The starting design was a 70-residue minibinder set against a head-tail connector protein from Gammaproteobacteria. It lay with its first helix and a neighbouring strand along a largely helical face of the target.

Target sequence: MAEINLTKFTRLDTEFCVSLDEAKSHLRIFETDEDVQVQFLINAACEYIELYTHRRLQRSSYSLTGSVQAGEKVYLPYGVTVITAIKGTPYQEAERPLQVNIDYKMIGDDVVVFLAPFEGLSIDVECGYPFDRVPKVLCYAVLMMLGTLYECKQDISYGIQAYQMPFTTKNLMAPFINWIKV

Starting design: HEYSDEDFKFVYNIGKIIGPFYKELRDEKGYNDKYSLTLYLGEDYFEITYDKDGNVDSFSYNGEKLEEFQ

Predicted structure:
Amino acid sequence: MAEINLTKFTRLDTEFCVSLDEAKSHLRIFETDEDVQVQFLINAACEYIELYTHRRLQRSSYSLTGSVQAGEKVYLPYGVTVITAIKGTPYQEAERPLQVNIDYKMIGDDVVVFLAPFEGLSIDVECGYPFDRVPKVLCYAVLMMLGTLYECKQDISYGIQAYQMPFTTKNLMAPFINWIKV
Amino acid sequence: HEYSDEDFKFVYNIGKIIGPFYKELRDEKGYNDKYSLTLYLGEDYFEITYDKDGNVDSFSYNGEKLEEFQ
Repeated sequence: MAEINLTKFTRLDTEFCVSLDEAKSHLRIFETDEDVQVQFLINAACEYIELYTHRRLQRSSYSLTGSVQAGEKVYLPYGVTVITAIKGTPYQEAERPLQVNIDYKMIGDDVVVFLAPFEGLSIDVECGYPFDRVPKVLCYAVLMMLGTLYECKQDISYGIQAYQMPFTTKNLMAPFINWIKV
Repeated sequence: HEYSDEDFKFVYNIGKIIGPFYKELRDEKGYNDKYSLTLYLGEDYFEITYDKDGNVDSFSYNGEKLEEFQ
């Protein structure tokens, strides 16, 4: 039983998969007085799609830390692009970098199988879609979501309680759900 | 970066709208996770936490709780 914690989650991209101009065009906003609000809508929509799919819509990095026994697997969430470092402390030895096929093996791109026990384990990972390479279907899901948020905001003053995620948005996201659990 | 009172209210309202979606997600997937939304713009961030029913529980800006929105 591996005891692994995700730490140091950082976004490496600063731009979103939907630009301010794209969002405004979708919402049919032509003025600039709501630009800050629309930027928050983009951020909120992207974060919801990330939460729903368990993927990142920006290049990101994180570290997994903890300990493993021989034969244990560690699953790497969020769509791994590169493992940048794996370090660990072998029994009665100093911490060192670990080597593939000696200390661990890979199953596909996102499962690490350890061949010996290690304490002080640290796995550094880059993950997620680059902001400009997010699948178009997910970009459309972001646009649909921010449209839903914008319409709900405008309806609040009338007391309308129709805040449900549209089937269309869920259908767009469903093929991209990452089922890996940390 | 400086945000107006209207910007703070807008972010809070976004949080209120998203809360039911978080509740739906938790119910559907069986998560027993903390309920929060963190919106980052550069080094600034807003955090909104939710109760089990999807209602806003707290609202903060850069780690400082915004008591006026309770």

All structures and changes in binding described here were computed from predicted interfaces, and none was measured.

Along the binder's helix, Phe10, Val11, Ile14, Ile17 and Ile18 covered a patch that included target Phe40, Leu41, Ala44, Leu149 and Lys153. Further on, binder Phe21, Tyr22 and Leu25 met the region around target Tyr48, Leu51 and Tyr52. The binder's first strand rested Leu37 and Leu39 against target Asn43, Ala44 and Glu47. Each mutant was built from, and compared with, the best design so far, called the reference.

## Mutant 1: F10Y + E24R + L39I

The F10Y + E24R + L39I mutant was predicted to bind about as strongly as the starting design. In the binder's helix, Tyr10 kept contact with target Gln37 and Lys153 but not Leu41, and Arg24 gave up the salt bridge that glutamate had made with target Lys170. On the strand, Ile39 stayed on target Asn43 and exchanged Ala44 for Phe40. The individual effects may have been small or may have cancelled, and the reference was unchanged.

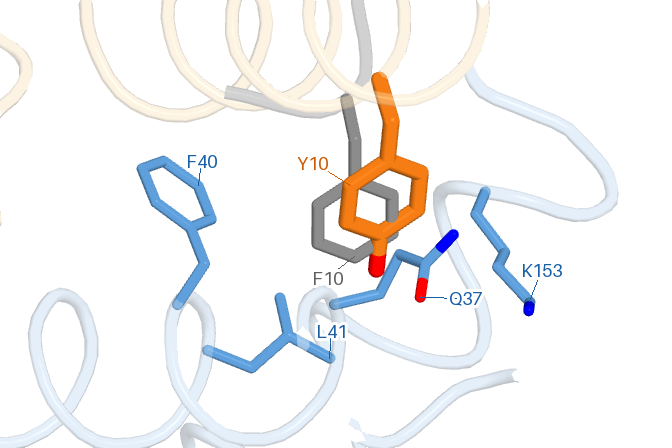
F10Y beside target Gln37, Phe40, Leu41 and Lys153, with the old side chain in gray, the new one in orange and target residues in blue. Dashes in these pictures mark polar contacts in a single prediction; the discussion ignores those that don't recur across predictions.

## Mutant 2: L25I

With L25I, the predicted grip on the target was tighter than before. Leucine at this helix position had touched target Leu51 and Tyr52, and isoleucine also reached Tyr48. Nearby, binder Glu28 gained a hydrogen bond to target Tyr52, and binder Ile18 met target Met145. The two side chains are equal in size, so branching closer to the backbone presumably suited the shape of this hydrophobic patch. This mutant became the reference.

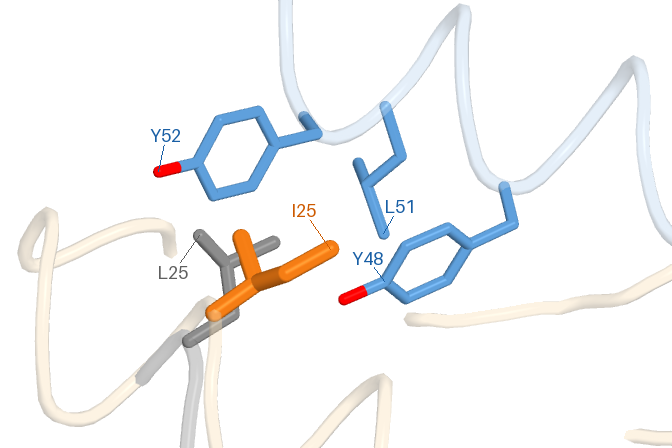
L25I with target Tyr48, Leu51 and Tyr52.

## Mutant 3: Y35F

Y35F made predicted binding weaker. Neither side chain at this loop position had a steady contact with the target, although binder Glu28 lost its hydrogen bond to target Tyr52 and binder Lys29 moved off the same ring. Any role of the missing hydroxyl was probably indirect, and the mutation was dropped.

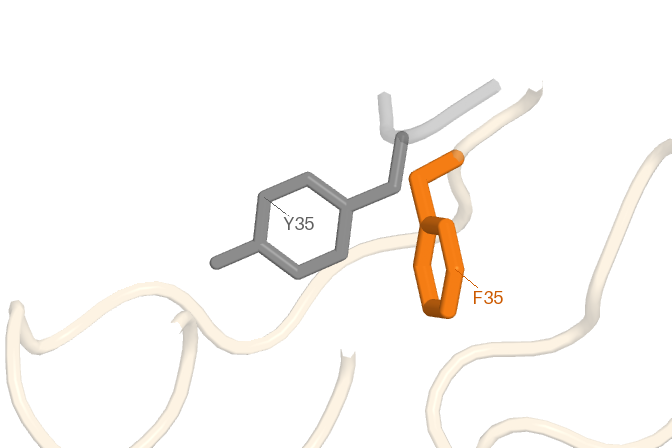
Y35F, with no target residue close enough to be drawn.

## Mutant 4: Y40F

The Y40F mutant was expected to bind about as strongly as the reference. This strand residue hydrogen-bonded to target Asn43 through its backbone both before and after the mutation, which probably explained why its hydroxyl was dispensable. The reference stayed as it was.

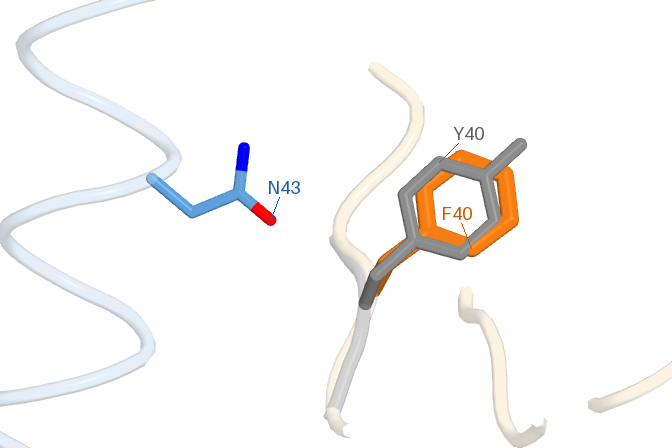
Y40F with target Asn43.

## Mutant 5: E28Q

The modelled grip of the E28Q mutant was looser than the reference's. Glu28, late in the binder's helix, had packed against target Tyr52, hydrogen-bonded to it and formed a salt bridge with target Lys170. Glutamine, similar in shape but uncharged, held none of these contacts steadily. The negative charge appeared to anchor the side chain, and Glu28 was retained.

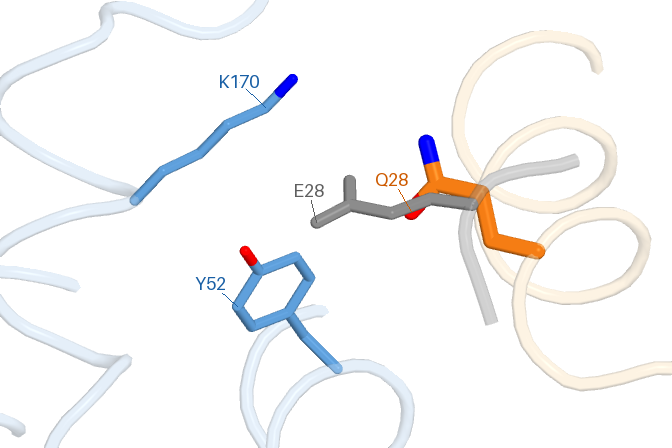
E28Q with target Tyr52 and Lys170.

## Mutant 6: K16F + E28R + F46Y

K16F + E28R + F46Y made predicted binding far weaker, and the binder could no longer be placed on the target with confidence. In the reference, binder Lys16 had only grazed target Ile160, Glu28 had engaged target Tyr52 and Lys170, and Phe46 on the second strand had rested on target Phe40. Charge reversal beside Lys170 was a plausible contributor, but no single mutation could be blamed. All three were discarded.

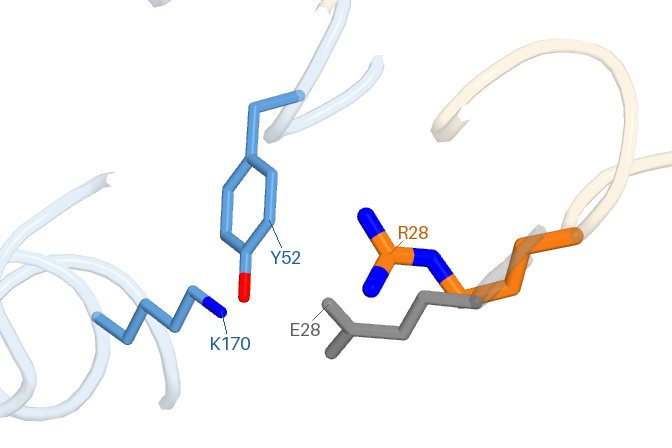
E28R with target Tyr52 and Lys170.

## Mutant 7: L37G

The L37G mutant was predicted to bind less strongly. Leu37 on the binder's first strand had covered target Ala44 and Glu47, whereas glycine scarcely reached Glu47. Removing the side chain likely left that surface exposed and may also have made the strand more flexible. Leucine was kept.

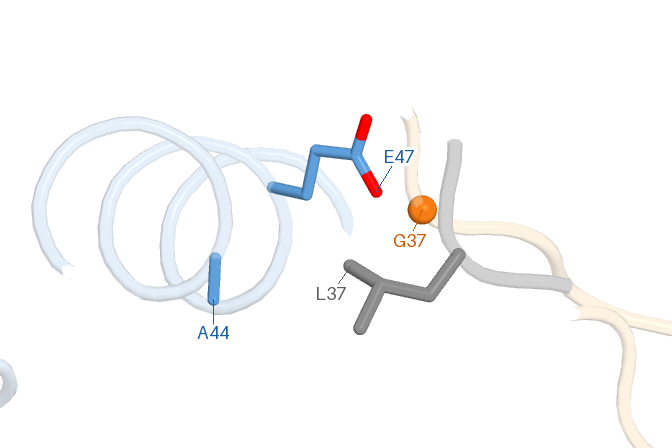
L37G with target Ala44 and Glu47.

## Mutant 8: F10Y

With F10Y alone, the computed grip was essentially no tighter or looser than before. Tyrosine lay against target Gln37, Leu41 and Lys153, just as phenylalanine had. This partly polar site seemed to accommodate a hydroxyl without benefiting from it, and the reference kept Phe10.

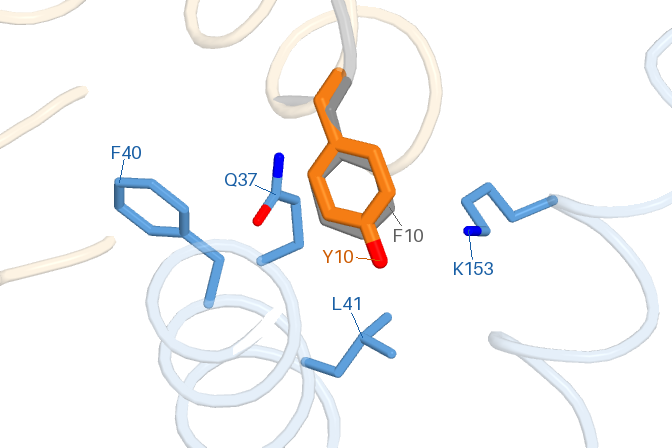
F10Y with target Gln37, Phe40, Leu41 and Lys153.

## Mutant 9: I14M + I25V + L39K

I14M + I25V + L39K weakened predicted binding. Binder Met14 extended beyond target Leu41 to Phe40, Leu149 and Lys153, while the smaller Val25 kept the partners of isoleucine. Binder Lys39 left target Asn43 and formed a salt bridge with Glu47. Thinner packing at position 25 or a charge placed beside target Phe40 and Ala44 could have outweighed the new contacts, but the effects were not separable. None was carried forward.

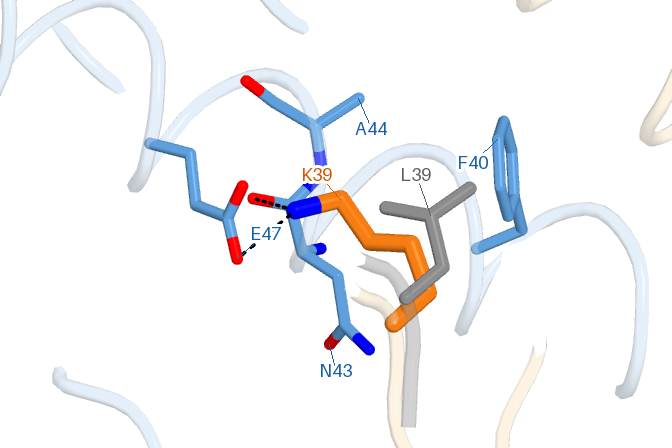
L39K with target Phe40, Asn43, Ala44 and Glu47.

## Mutant 10: E28R

The E28R mutant was predicted to bind less strongly. Arginine lost the glutamate's contacts with target Tyr52 and put a positive charge near target Lys170 in place of a salt bridge. Because neutral glutamine had also fared worse, the position appeared to need an acid, and avoiding repulsion was not enough. The reference was unchanged.

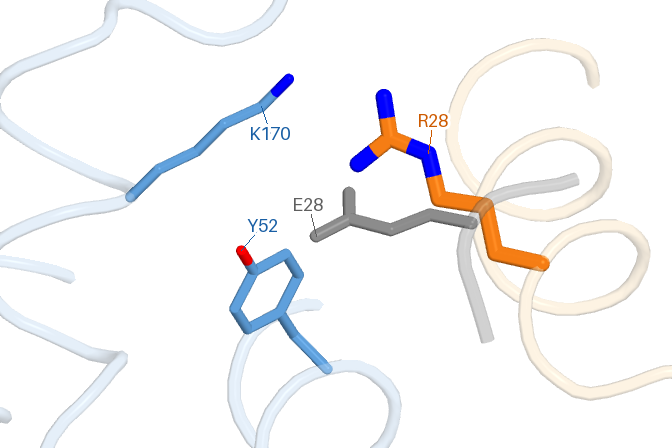
E28R with target Tyr52 and Lys170.

## Mutant 11: F21L + Y22F + Y40F

The modelled grip of F21L + Y22F + Y40F was tighter than before. Binder Phe21 had spread across target Tyr48, Met145, Thr148 and Tyr163 to Met165, whereas Leu21 touched only Tyr48 and Tyr163. Binder Phe22 added target Glu47 to its contacts with Tyr48 and Leu51, and binder Phe40 kept the backbone bond to target Asn43. The salt bridge from binder Glu24 to target Lys170 was lost.

Since Y40F alone had made little difference, the gain probably came from one or both helix mutations. A smaller residue at 21 or a less polar ring at 22 may have seated the helix better, although the contacts did not establish this. All three mutations entered the reference.

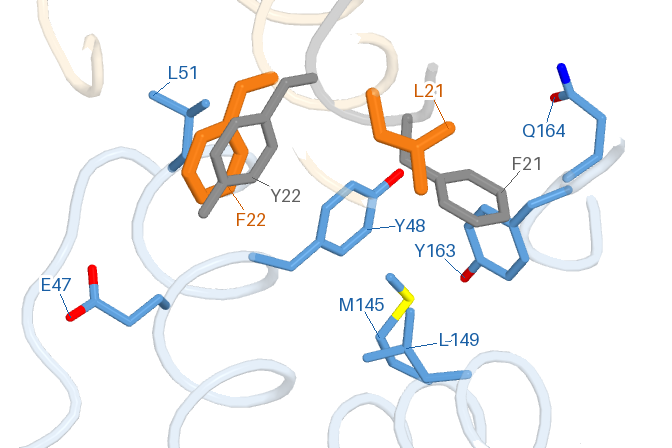
F21L and Y22F with target residues including Glu47, Tyr48, Leu51 and Tyr163.

## Mutant 12: F10W

F10W made computed binding far weaker. Tryptophan touched the same target residues as phenylalanine: Gln37, Leu41 and Lys153. However, binder Tyr3 left target Phe40, and binder Tyr31 left target Leu51 and His54. Given that tyrosine had been tolerated, the broader double ring may have shifted the whole binder. The mutation was rejected.

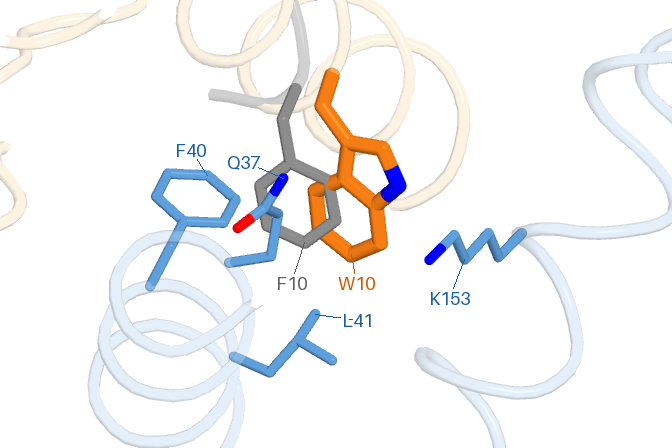
F10W with target Gln37, Phe40, Leu41 and Lys153.

## Mutant 13: F46E

The F46E mutant was predicted to bind far less strongly. Binder Phe46 had packed against target Phe40, which glutamate hardly touched, and binder Leu41 also lost contact with that ring. A carboxylate was likely a poor fit for this hydrophobic cluster and may have disturbed the binder's own core. Phe46 was retained.

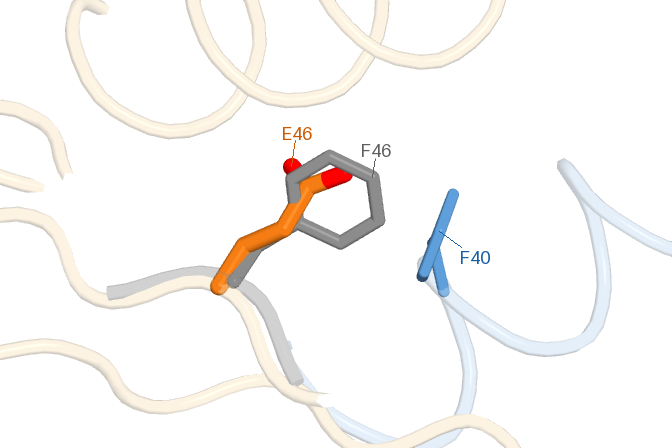
F46E with target Phe40.

## Mutant 14: E6Q

With E6Q, the predicted grip was far looser than before. Both side chains, near the start of the binder's helix, only brushed target Gln37, so the local contacts did not explain the size of the change. Packing was lost further away, at binder Ile18, Lys29 and Tyr31. Glu6 stayed in the reference.

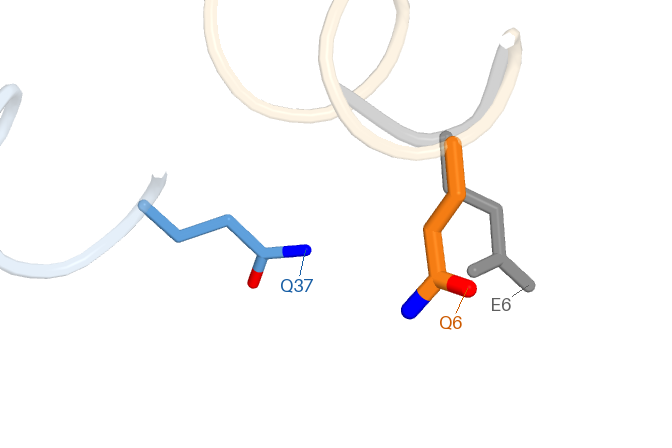
E6Q with target Gln37.

## Mutant 15: Y31W

Y31W left modelled binding about the same. In the loop after the binder's helix, Tyr31 had lain on target Leu51 and His54, and tryptophan additionally reached Tyr52, Ile177 and Lys181. This edge of the interface seemed to have room for a larger ring, but the wider contact brought no clear advantage and was not adopted.

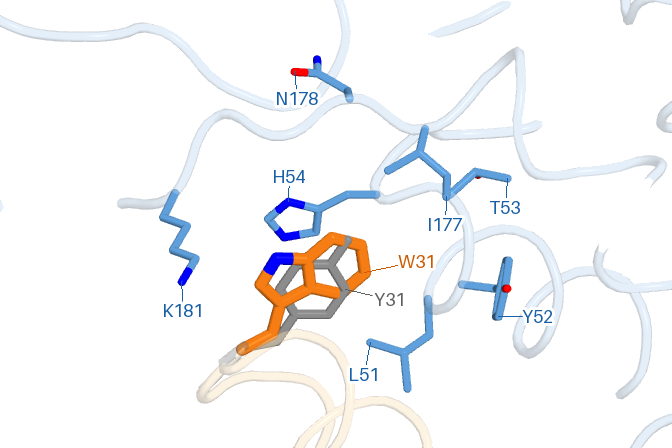
Y31W with target residues including Leu51, Tyr52, His54, Ile177 and Lys181.

## Mutant 16: L37K

The L37K mutant was expected to bind far less strongly. Lysine replaced leucine's packing on target Glu47 with a salt bridge, while binder Tyr3 and Tyr31 lost packing at opposite ends of the interface. Together with the glycine result, this suggested that the position needed nonpolar bulk, which a charge pair could not replace. Leu37 was again kept.

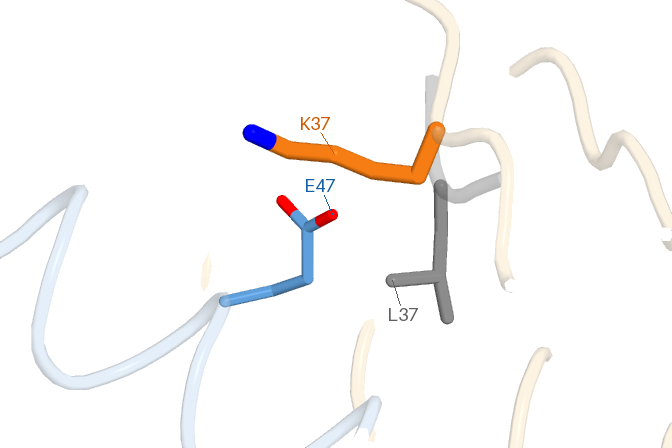
L37K with target Glu47.

## Mutant 17: I18M

The computed grip of the I18M mutant was tighter than before. In the reference, Ile18 in the middle of the binder's helix had touched only target Leu149, and methionine reached Ala44 and Tyr48 as well. Backbone hydrogen bonds also appeared from binder Lys29 to target Lys181 and from binder Thr38 to target Asn43. The longer, flexible side chain probably filled the space between the target's helices more completely. This mutant became the reference.

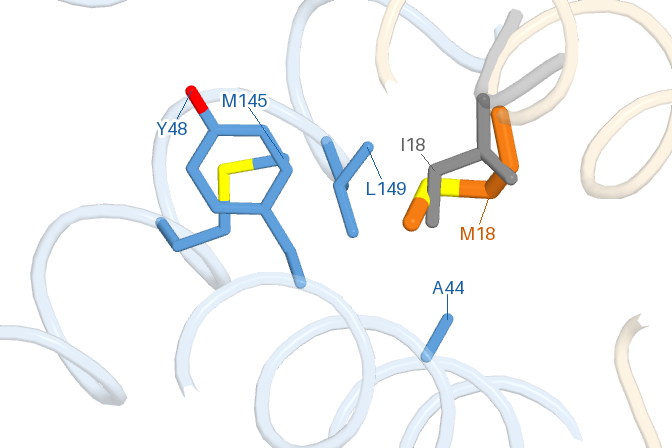
I18M with target Ala44, Tyr48, Met145 and Leu149.

## Mutant 18: I25M + F40V + E47P

I25M + F40V + E47P made predicted binding far weaker. Binder Met25 kept target Tyr48, Leu51 and Tyr52 as partners, while binder Val40 kept the backbone bond to target Asn43 but lost the phenylalanine's contact with target Arg11. The binder's own position 47 had no steady target contact before or after. Proline lacks a backbone NH and may have disrupted the second strand there, but its effect was not isolated. The mutations were discarded.

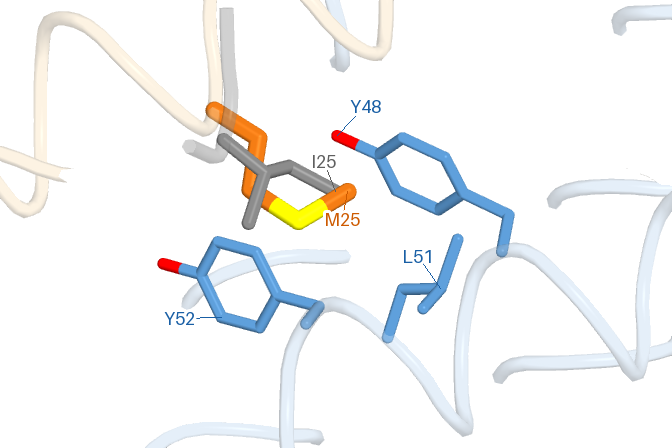
I25M with target Tyr48, Leu51 and Tyr52.

## The final design

The best design overall was mutant 17, which carried I18M + F21L + Y22F + L25I + Y40F. It was predicted to bind far more strongly than the starting design, with a confidently modelled interface.

Final design: HEYSDEDFKFVYNIGKIMGPLFKEIRDEKGYNDKYSLTLFLGEDYFEITYDKDGNVDSFSYNGEKLEEFQ

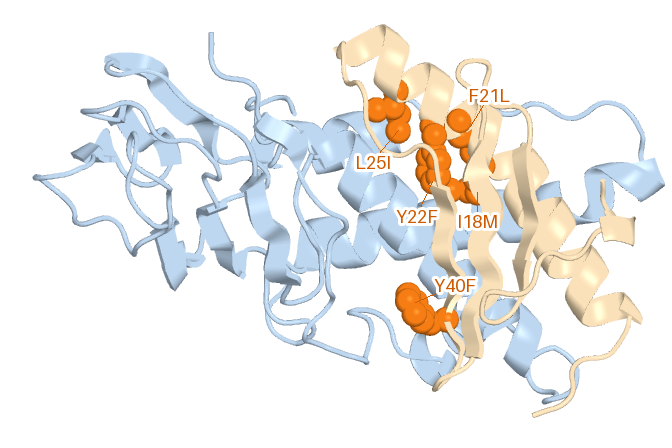
The whole final complex, with the target in pale blue, the binder in pale orange and the side chains that differ from the start as orange spheres.

The predictions favored a binder helix with well-fitted hydrophobic side chains against target Ala44, Tyr48, Leu51, Tyr52 and Leu149. This meant methionine at binder position 18 and isoleucine at 25, with leucine at 21 and phenylalanine at 22 supported only in combination. They also favored a single aromatic ring at 10, phenylalanine at 46 against target Phe40, leucine at 37 against target Glu47, and glutamate at 28 facing target Lys170. At binder position 40, either tyrosine or phenylalanine preserved the backbone bond to target Asn43.

The changes to avoid, by the same predictions, were tryptophan at binder position 10, glycine or lysine at 37, an acid at 46, and loss of the negative charge at 28. Binder Glu6 and Tyr35 were best left alone despite having little or no target contact. Broader contact or a new salt bridge did not by itself mean stronger predicted binding.